The target is the core-binding (CB) domain-containing protein from Aphanomyces, possibly just one domain of it.

Target sequence: MDRANKVYQKELKRFLDFLGRADELNDPNFAEATLLDVTPEDIRRYFNLKAFGTIAPTPESLPTHARANSLKYVKKMLSAFMPRRMILWDEIRREGNPTRSPVVNDVIKLGMKCYTIVHRVF

Starting binder sequence: SLTLSDMLKVLKEIKEAVENGGNIDPDMFAFDVIIDNIKDEDLEAEMIELYMELDDENASKEEKLKQVDEAIAVVEEEIKKSEETGNDLLN

The two are predicted to dock like this:
């Protein structure tokens, strides 16, 4: 558990830093409820940065940076910190675990499809 | 089934590839399949950290080698623990 906690905490810090919220980890009032306002769109932008090197890829962009499996691992690690960890994201109510949403899953699926294109010989 | 010896063999192959070329595709070593079969959370996290370091284009060869050496050390320690207890439950 101690090693897993260290690895997972590093990734949470990177994500919060991406959101401009890195100081929240040092705030004595930090609690799991602090993350209730995280959205699937926040996570999609983070994944776009990791996969494309930009939060705003164009339709012509290829995800030549992080592989889809790295995004899958980031999803797993961030999911562990979400207050409603076991709840699938409900798009109508806009609540649940934002990592467990179609928006996030679609970015990972795009990475899988583009990996084949990028790494196949034409 | 996946054994600690299987993991160690793959990690040593990855290490050799990094030493010879620097940028390697961990999926070409089925490292993703290995990670998917790990049940121990601490061991899984160590392997995930290695995977992501190998996948980081900004990580130097030396940084990647340091991470793979750490992963090898962890697996070797787990193998020794299994041998010392006489417990084959990790088979």
């Amino acid at each position: 558990m101690d090693r897993a906690n260290k690895v997972y905490q590093k990734e949470l810090k990177r994500f919060l830093d991406f959101l401009g919220r890195a100081d929240e980890l040092n705030d004595p009032n930090f609690a799991e409820a602090t993350l209730l306002d995280v959205t699937p769109e926040d996570i999609r932008r983070y994944f776009n940065l990791k996969a494309f090197g930009t939060i705003a890829p164009t339709p012509e962009s290829l995800p030549t940076h992080a592989r889809a499996n790295s995004l899958k691992y980031v999803k797993k690690m961030l999911s562990a910190f979400m207050p409603r960890r076991m709840i699938l994201w409900d798009e109508i109510r806009r609540e649940g675990n934002p990592t467990r949403s179609p928006v996030v899953n679609d970015v990972i699926k795009l990475g899988m499809k583009c990996y084949t294109i990028v790494h196949r010989v034409f | 089934s996946l054994t600690l010896s299987d993991m160690l063999k793959v990690l040593k192959e990855i290490k050799e590839a990094v030493e010879n070329g620097g940028n390697i595709d961990p999926d070409m070593f089925a490292f993703d399949v290995i990670i998917d079969n790990i049940k121990d959370e601490d061991l899984e996290a160590e392997m995930i950290e290695l995977y992501m370091e190998l996948d980081d284009e900004n990580a130097s060869k030396e940084e990647k080698l340091k991470q793979v050496d750490e992963a090898i050390a962890v697996v070797e320690e787990e193998i020794k623990k299994s041998e010392e207890t006489g417990n084959d439950l990790l088979n």

All structures and binding effects here are predicted, not measured.

Q: Trial 1 makes the swap Asp42→Val in helix 3 of the starting binder, the first parent. Asp42 touches target Met1 and Arg3 and hydrogen-bonds to the backbone of Met1 and Ala4. What happens?

A: By the model, binding becomes less likely, so the parent stays. Val42 makes no lasting contact, probably because its side chain cannot hydrogen-bond.

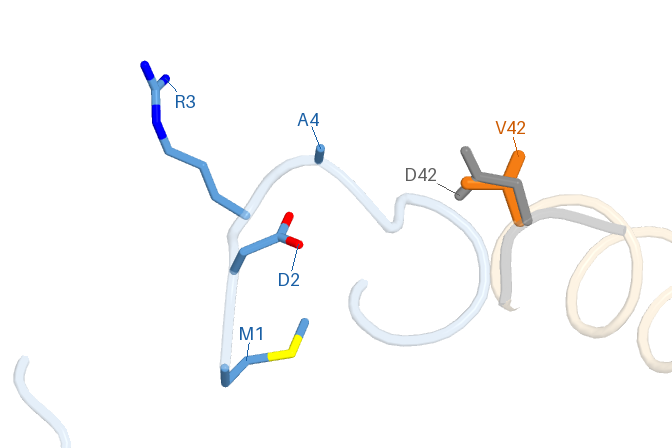
Asp42→Val near target Met1 to Ala4, with the old side chain gray, the new orange and the target blue. Here and below, any dashes link polar atoms that lie close in one sampled model; only those that persist from model to model count as bonds in the text.

Q: Trial 2 pairs Asp55→Glu in helix 3 with Glu57→Lys in the following loop. Asp55 touches target Ala66, salt-bridges Arg67, and hydrogen-bonds to Ser70 and the Arg67 backbone. Glu57 hydrogen-bonds to target His65. How does the pair fare?

A: It is less likely to bind, by the model. Glu55 keeps the hydrogen bonds but loses the salt bridge, while Lys57 trades His65 for the target's Thr64 backbone. Either could be responsible.

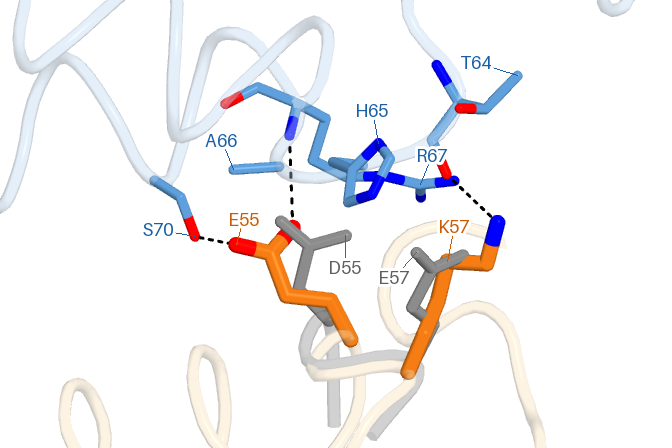
Asp55→Glu and Glu57→Lys near target Thr64 to Arg67 and Ser70.

Q: Trial 3 combines Glu41→Pro in helix 3 with Glu78→Asp in helix 4. Glu41 touches target Met1, and Glu78 has no regular partner on the target. What follows?

A: The model finds binding far more likely, and this becomes the parent. Pro41 only grazes target Ala4, Asp78 stays unengaged, and binder Met52 gains target Ser70. These contacts hardly explain the gain. Proline may steady the start of its helix, but neither swap is tested alone.

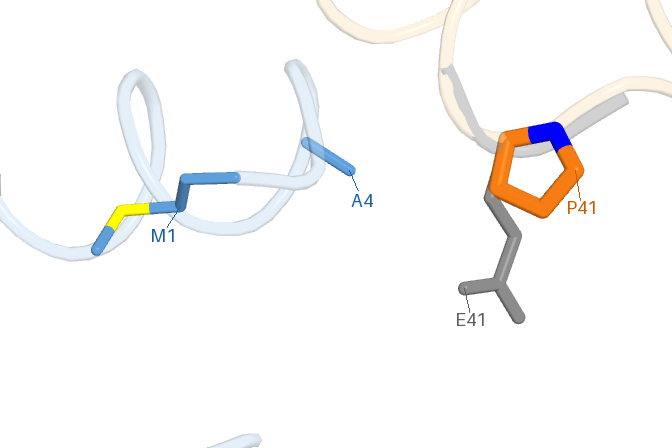
Glu41→Pro near target Met1 and Ala4.

Q: Trial 4 tries Asp42→Asn. Asp42 now touches target Arg3 and hydrogen-bonds to the backbone of Arg3 and Ala4. What does an amide do here?

A: It makes binding more likely, by the model, and is carried into the parent. Asn42 keeps these contacts and adds target Asp2. A neutral group plausibly sits better beside that acid while still bonding to the backbone.

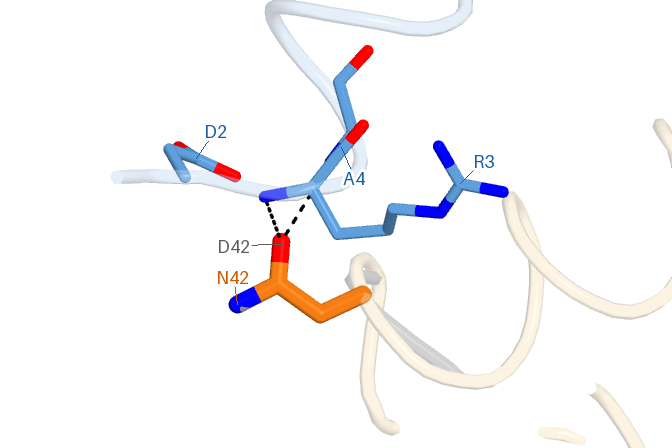
Asp42→Asn near target Asp2, Arg3 and Ala4.

Q: Trial 5 makes Glu44→Asp in helix 3 and Glu57→Ile. The old residues salt-bridge target Lys76 and hydrogen-bond to target His65, respectively. What is the result?

A: The modelled chance of binding falls sharply. Asp44 keeps the bridge, but Ile57 merely rests against His65. The missing hydrogen bond may matter, though the swaps are not separated.

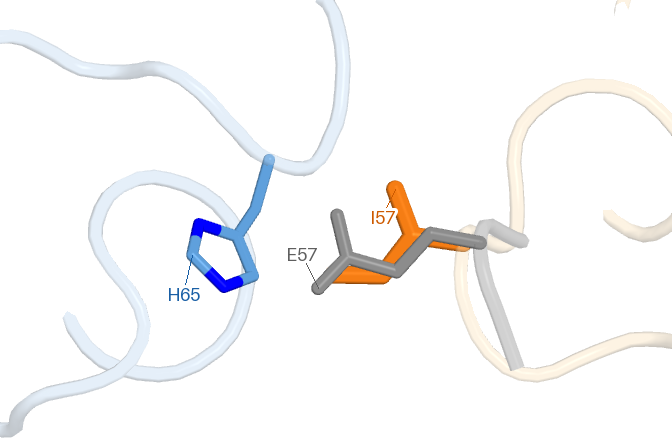
Glu57→Ile beside target His65.

Q: Trial 6 joins Asp27→Leu, in the loop before helix 2, with Asp55→Val. Asp27 hydrogen-bonds to target Asn69 and touches Tyr115, while Asp55 bonds to target Arg67 and Ser70. How do hydrophobic replacements do?

A: They leave the design less likely to bind, by the model. Leu27 disengages, and Val55 only leans on target Ala66 and Arg67. New contacts from binder Met28 and Phe29 apparently cannot repay the lost polar bonds.

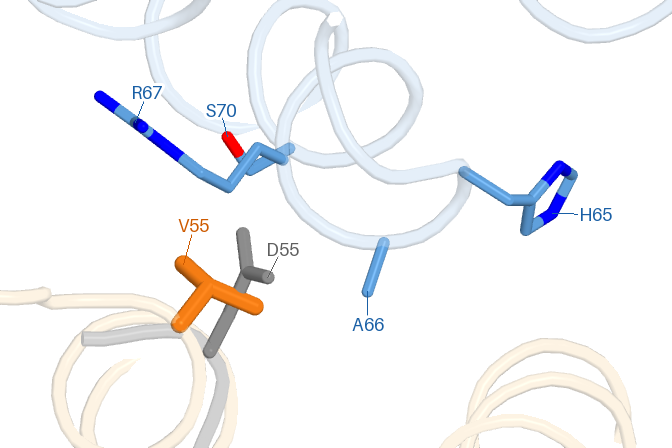
Asp55→Val near target His65, Ala66, Arg67 and Ser70.

Q: Trial 7 brings Asp25→Arg in the same loop as Asp27, and Glu46→Asp in helix 3. Asp25 salt-bridges target Arg67 and hydrogen-bonds to Tyr115, and Glu46 salt-bridges target Arg3. What changes?

A: Binding is much less likely, by the model. Asp46 retains its bridge, whereas Arg25 puts positive charge next to Arg67. Repulsion in place of attraction is the likelier cause.

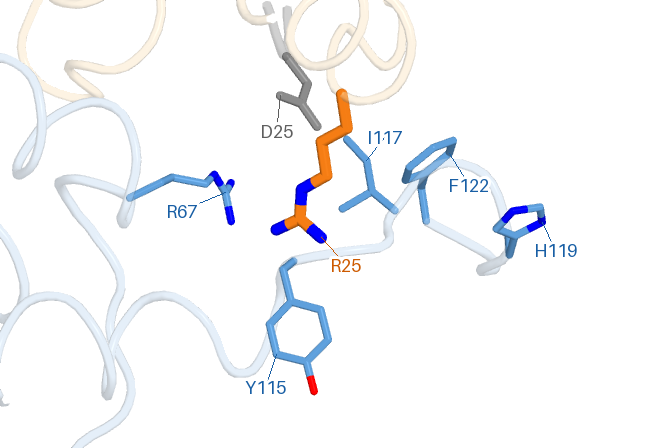
Asp25→Arg near target Arg67, Tyr115 and His119.

Q: Trial 8 couples Asp27→Gln with Ile35→Lys in helix 2. Asp27 meets target Asn69 and Tyr115, and Ile35 lies against target Tyr73. What does the model say?

A: It rates binding far less likely. Lys35 still touches Tyr73 and adds a hydrogen bond, but Gln27 loses contact and binder Asp25 leaves Tyr115. The loop may be unsettled, though either swap could contribute.

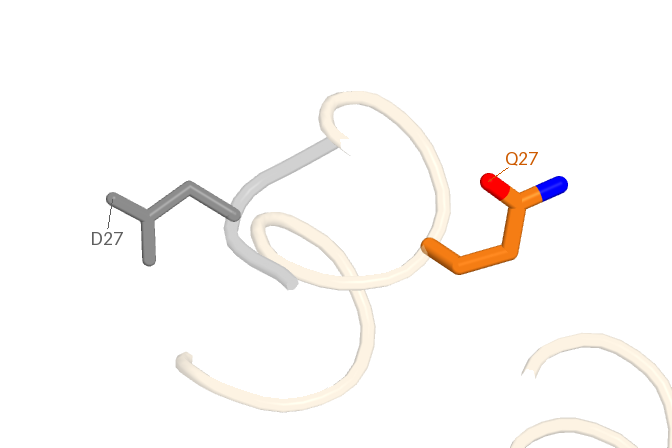
Asp27→Gln, with the old binder laid onto the new pose and no target residue near enough to draw.

Q: Trial 9 makes Asp32→Thr in helix 2 and Asn42→Tyr. Asp32 hydrogen-bonds to target Asn69, and Asn42 to the target's Arg3 and Ala4 backbone. How does this compare with the parent?

A: By the model, it is much less likely to bind. Thr32 touches target Asn69 and Tyr73, and Tyr42 touches Arg3, but neither hydrogen-bonds. Simple contact seems a poor substitute, at one site or both.

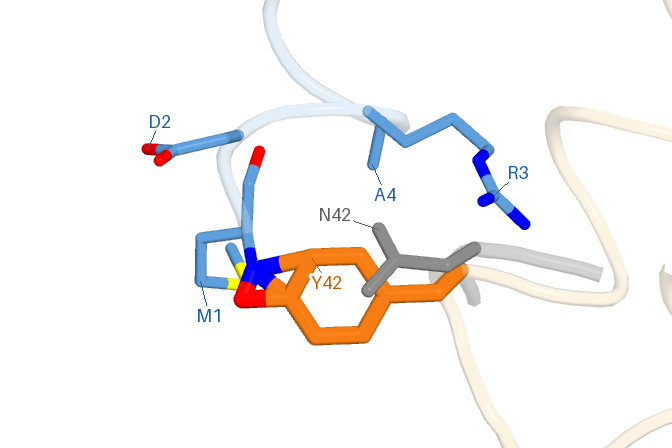
Asn42→Tyr near target Met1 to Ala4.

Q: Trial 10 makes only Glu57→Leu, replacing a hydrogen-bond partner of target His65. What is the effect?

A: The predicted likelihood of binding drops steeply. Leu57 just brushes target Thr64 and His65. Together with the lysine and isoleucine variants, this suggests His65 favors a hydrogen-bonding acid.

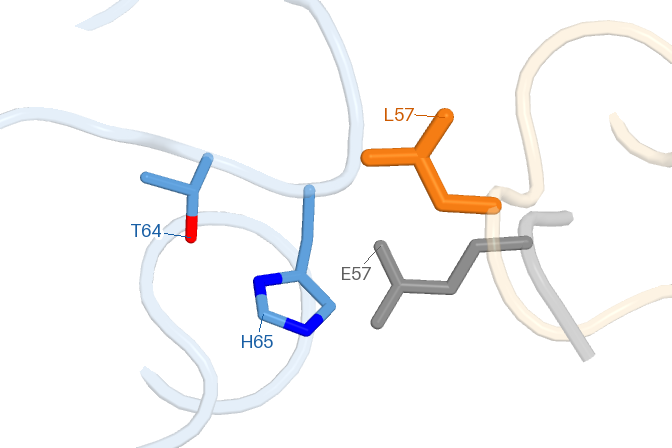
Glu57→Leu near target Thr64 and His65.

Q: Trial 11 tries Asp55→Asn, at the residue linking target Ala66, Arg67 and Ser70. Does charge matter here?

A: The model makes this design far less likely to bind. Asn55 keeps Ala66 and Ser70 but lets go of Arg67. Since the shape hardly changes, the missing charge is the probable reason.

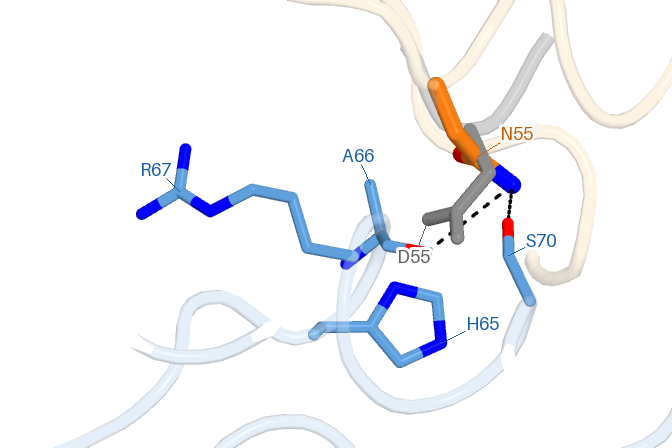
Asp55→Asn near target His65, Ala66, Arg67 and Ser70.

Q: Trial 12 makes Tyr51→Trp in helix 3, where Tyr51 nestles against target Asn69, Ser70 and Tyr73. What does a larger ring do?

A: Binding becomes much less likely, by the model. Trp51 keeps those neighbors and even hydrogen-bonds to Ser70, yet binder Asp25 and Asp27 lose contacts. The extra bulk may displace their loop.

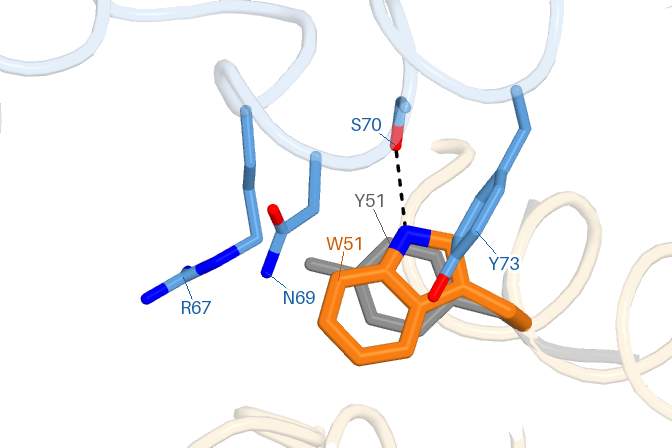
Tyr51→Trp among target Arg67, Asn69, Ser70 and Tyr73.

Q: Trial 13 tests Asn42→Lys. Asn42 touches target Asp2 and bonds to the Arg3 and Ala4 backbone. How does a positive charge fare?

A: The design is far less likely to bind, by the model. Lys42 finds no stable partner, even with Asp2 nearby. The site appears to suit a short side chain that can bond to the backbone.

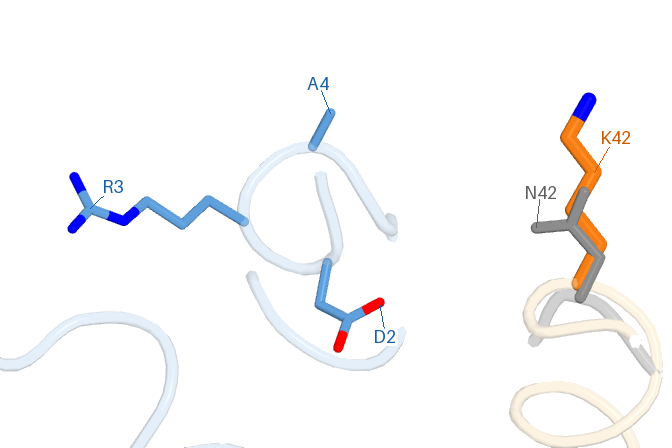
Asn42→Lys near target Asp2, Arg3 and Ala4.

Q: Trial 14 makes Ile35→Ser alone, at a residue resting on target Tyr73. What comes of it?

A: The model puts the chance of binding much lower. Ser35 loses the ring, although binder Ile34 now touches it. Isoleucine's hydrophobic bulk probably helps seat helix 2.

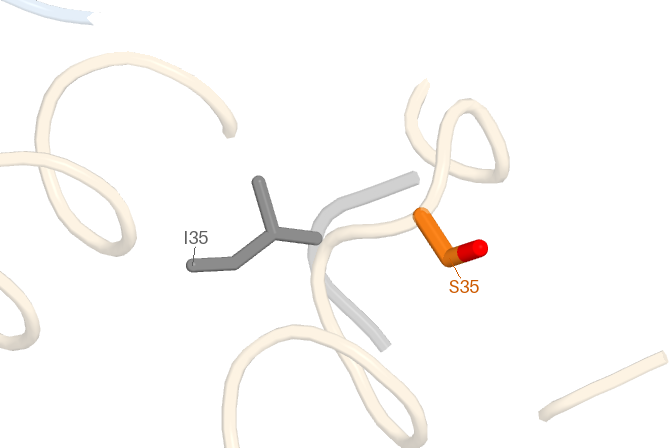
Ile35→Ser, with the old binder laid onto the new pose and no target residue near enough to draw.

Q: Trial 15 combines Glu44→Ser and Glu49→Met in helix 3. Glu44 salt-bridges target Lys76, while Glu49 bridges target Arg3 and Lys10 and touches Val7. What happens?

A: This pair is far less likely to bind, by the model. Ser44 scarcely reaches Lys76, and Met49 keeps only Val7. The lost salt bridges plausibly explain it, in unknown shares.

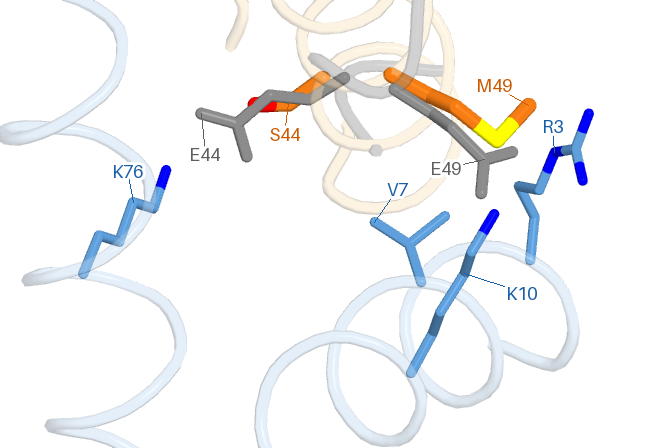
Glu44→Ser and Glu49→Met near target Arg3, Val7, Lys10 and Lys76.

Q: Trial 16 makes Asp55→Gln, at the partner of target Arg67 and Ser70. How does a longer amide do?

A: Binding is predicted to be much less likely. Gln55 touches target Ala66 and bonds to the Arg67 backbone, but loses Ser70. Like every replacement tried here, it lacks the salt bridge, suggesting that both aspartate's charge and its length matter.

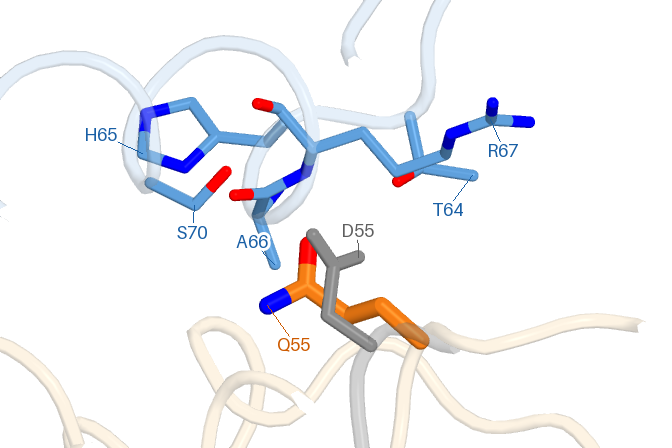
Asp55→Gln near target Thr64 to Arg67 and Ser70.

Q: Trial 17 pairs the loop swaps Asp25→Gln and Met28→Gly. Asp25 bonds to target Arg67 and Tyr115, and Met28 only skims Tyr115. What is the outcome?

A: By the model, the design is far less likely to bind. Gln25 makes only faint contacts, and Gly28 has none that persist. Lost charge, a floppier loop or both may be responsible.

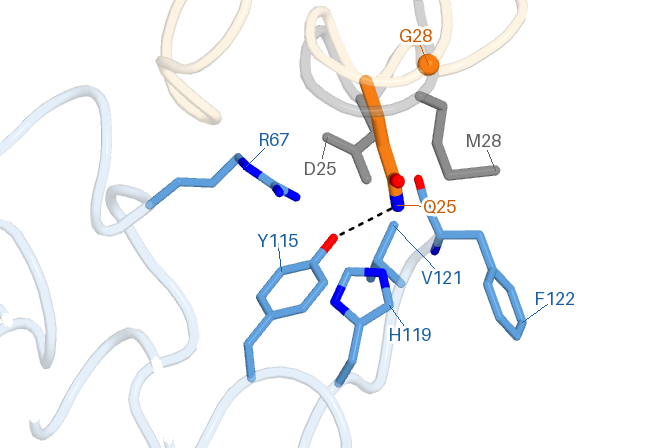
Asp25→Gln and Met28→Gly near target Arg67, Tyr115, His119 and Val121.

The best design is the parent from trial 4, carrying Glu41→Pro, Asp42→Asn and Glu78→Asp. By the model, it is far more likely to bind than the starting design, and its interface is predicted with confidence.

Final binder sequence: SLTLSDMLKVLKEIKEAVENGGNIDPDMFAFDVIIDNIKDPNLEAEMIELYMELDDENASKEEKLKQVDEAIAVVEEDIKKSEETGNDLLN

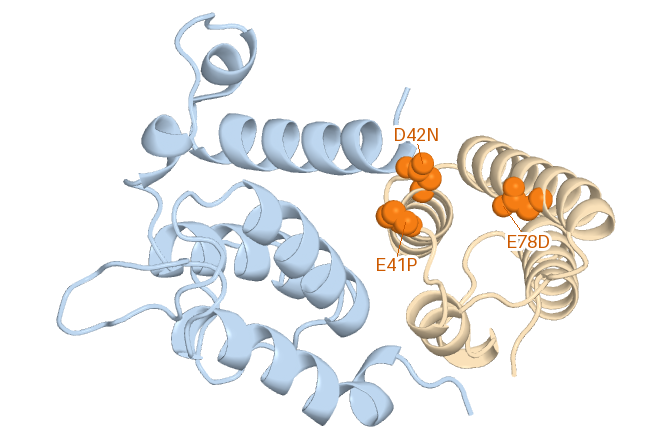
The final complex, with the target pale blue, the binder pale orange and the changed side chains as orange spheres.

The predictions favor a binder that surrounds a hydrophobic center with acids. Binder Ile35, Ile48, Tyr51 and Met52 gather around target Tyr73, though Ile48 and Met52 are never varied. Single swaps support aspartate at binder position 55, facing target Arg67 and Ser70, and glutamate at 57, facing target His65. They also favor asparagine at 42, against the target's Arg3 and Ala4 backbone.

Evidence from paired swaps is less direct. It favors keeping binder Asp25 for target Arg67 and Tyr115, Asp27 and Asp32 for target Asn69, and Glu44 and Glu49 for target Lys76, Arg3 and Lys10. Pro41 and Asp78 are favored only as a pair.

The predictions argue against removing the salt-bridging acids or placing positive charge beside target Arg67. On the binder, they also disfavor a bigger ring at 51, a small polar residue at 35, and hydrophobic or long side chains at 42.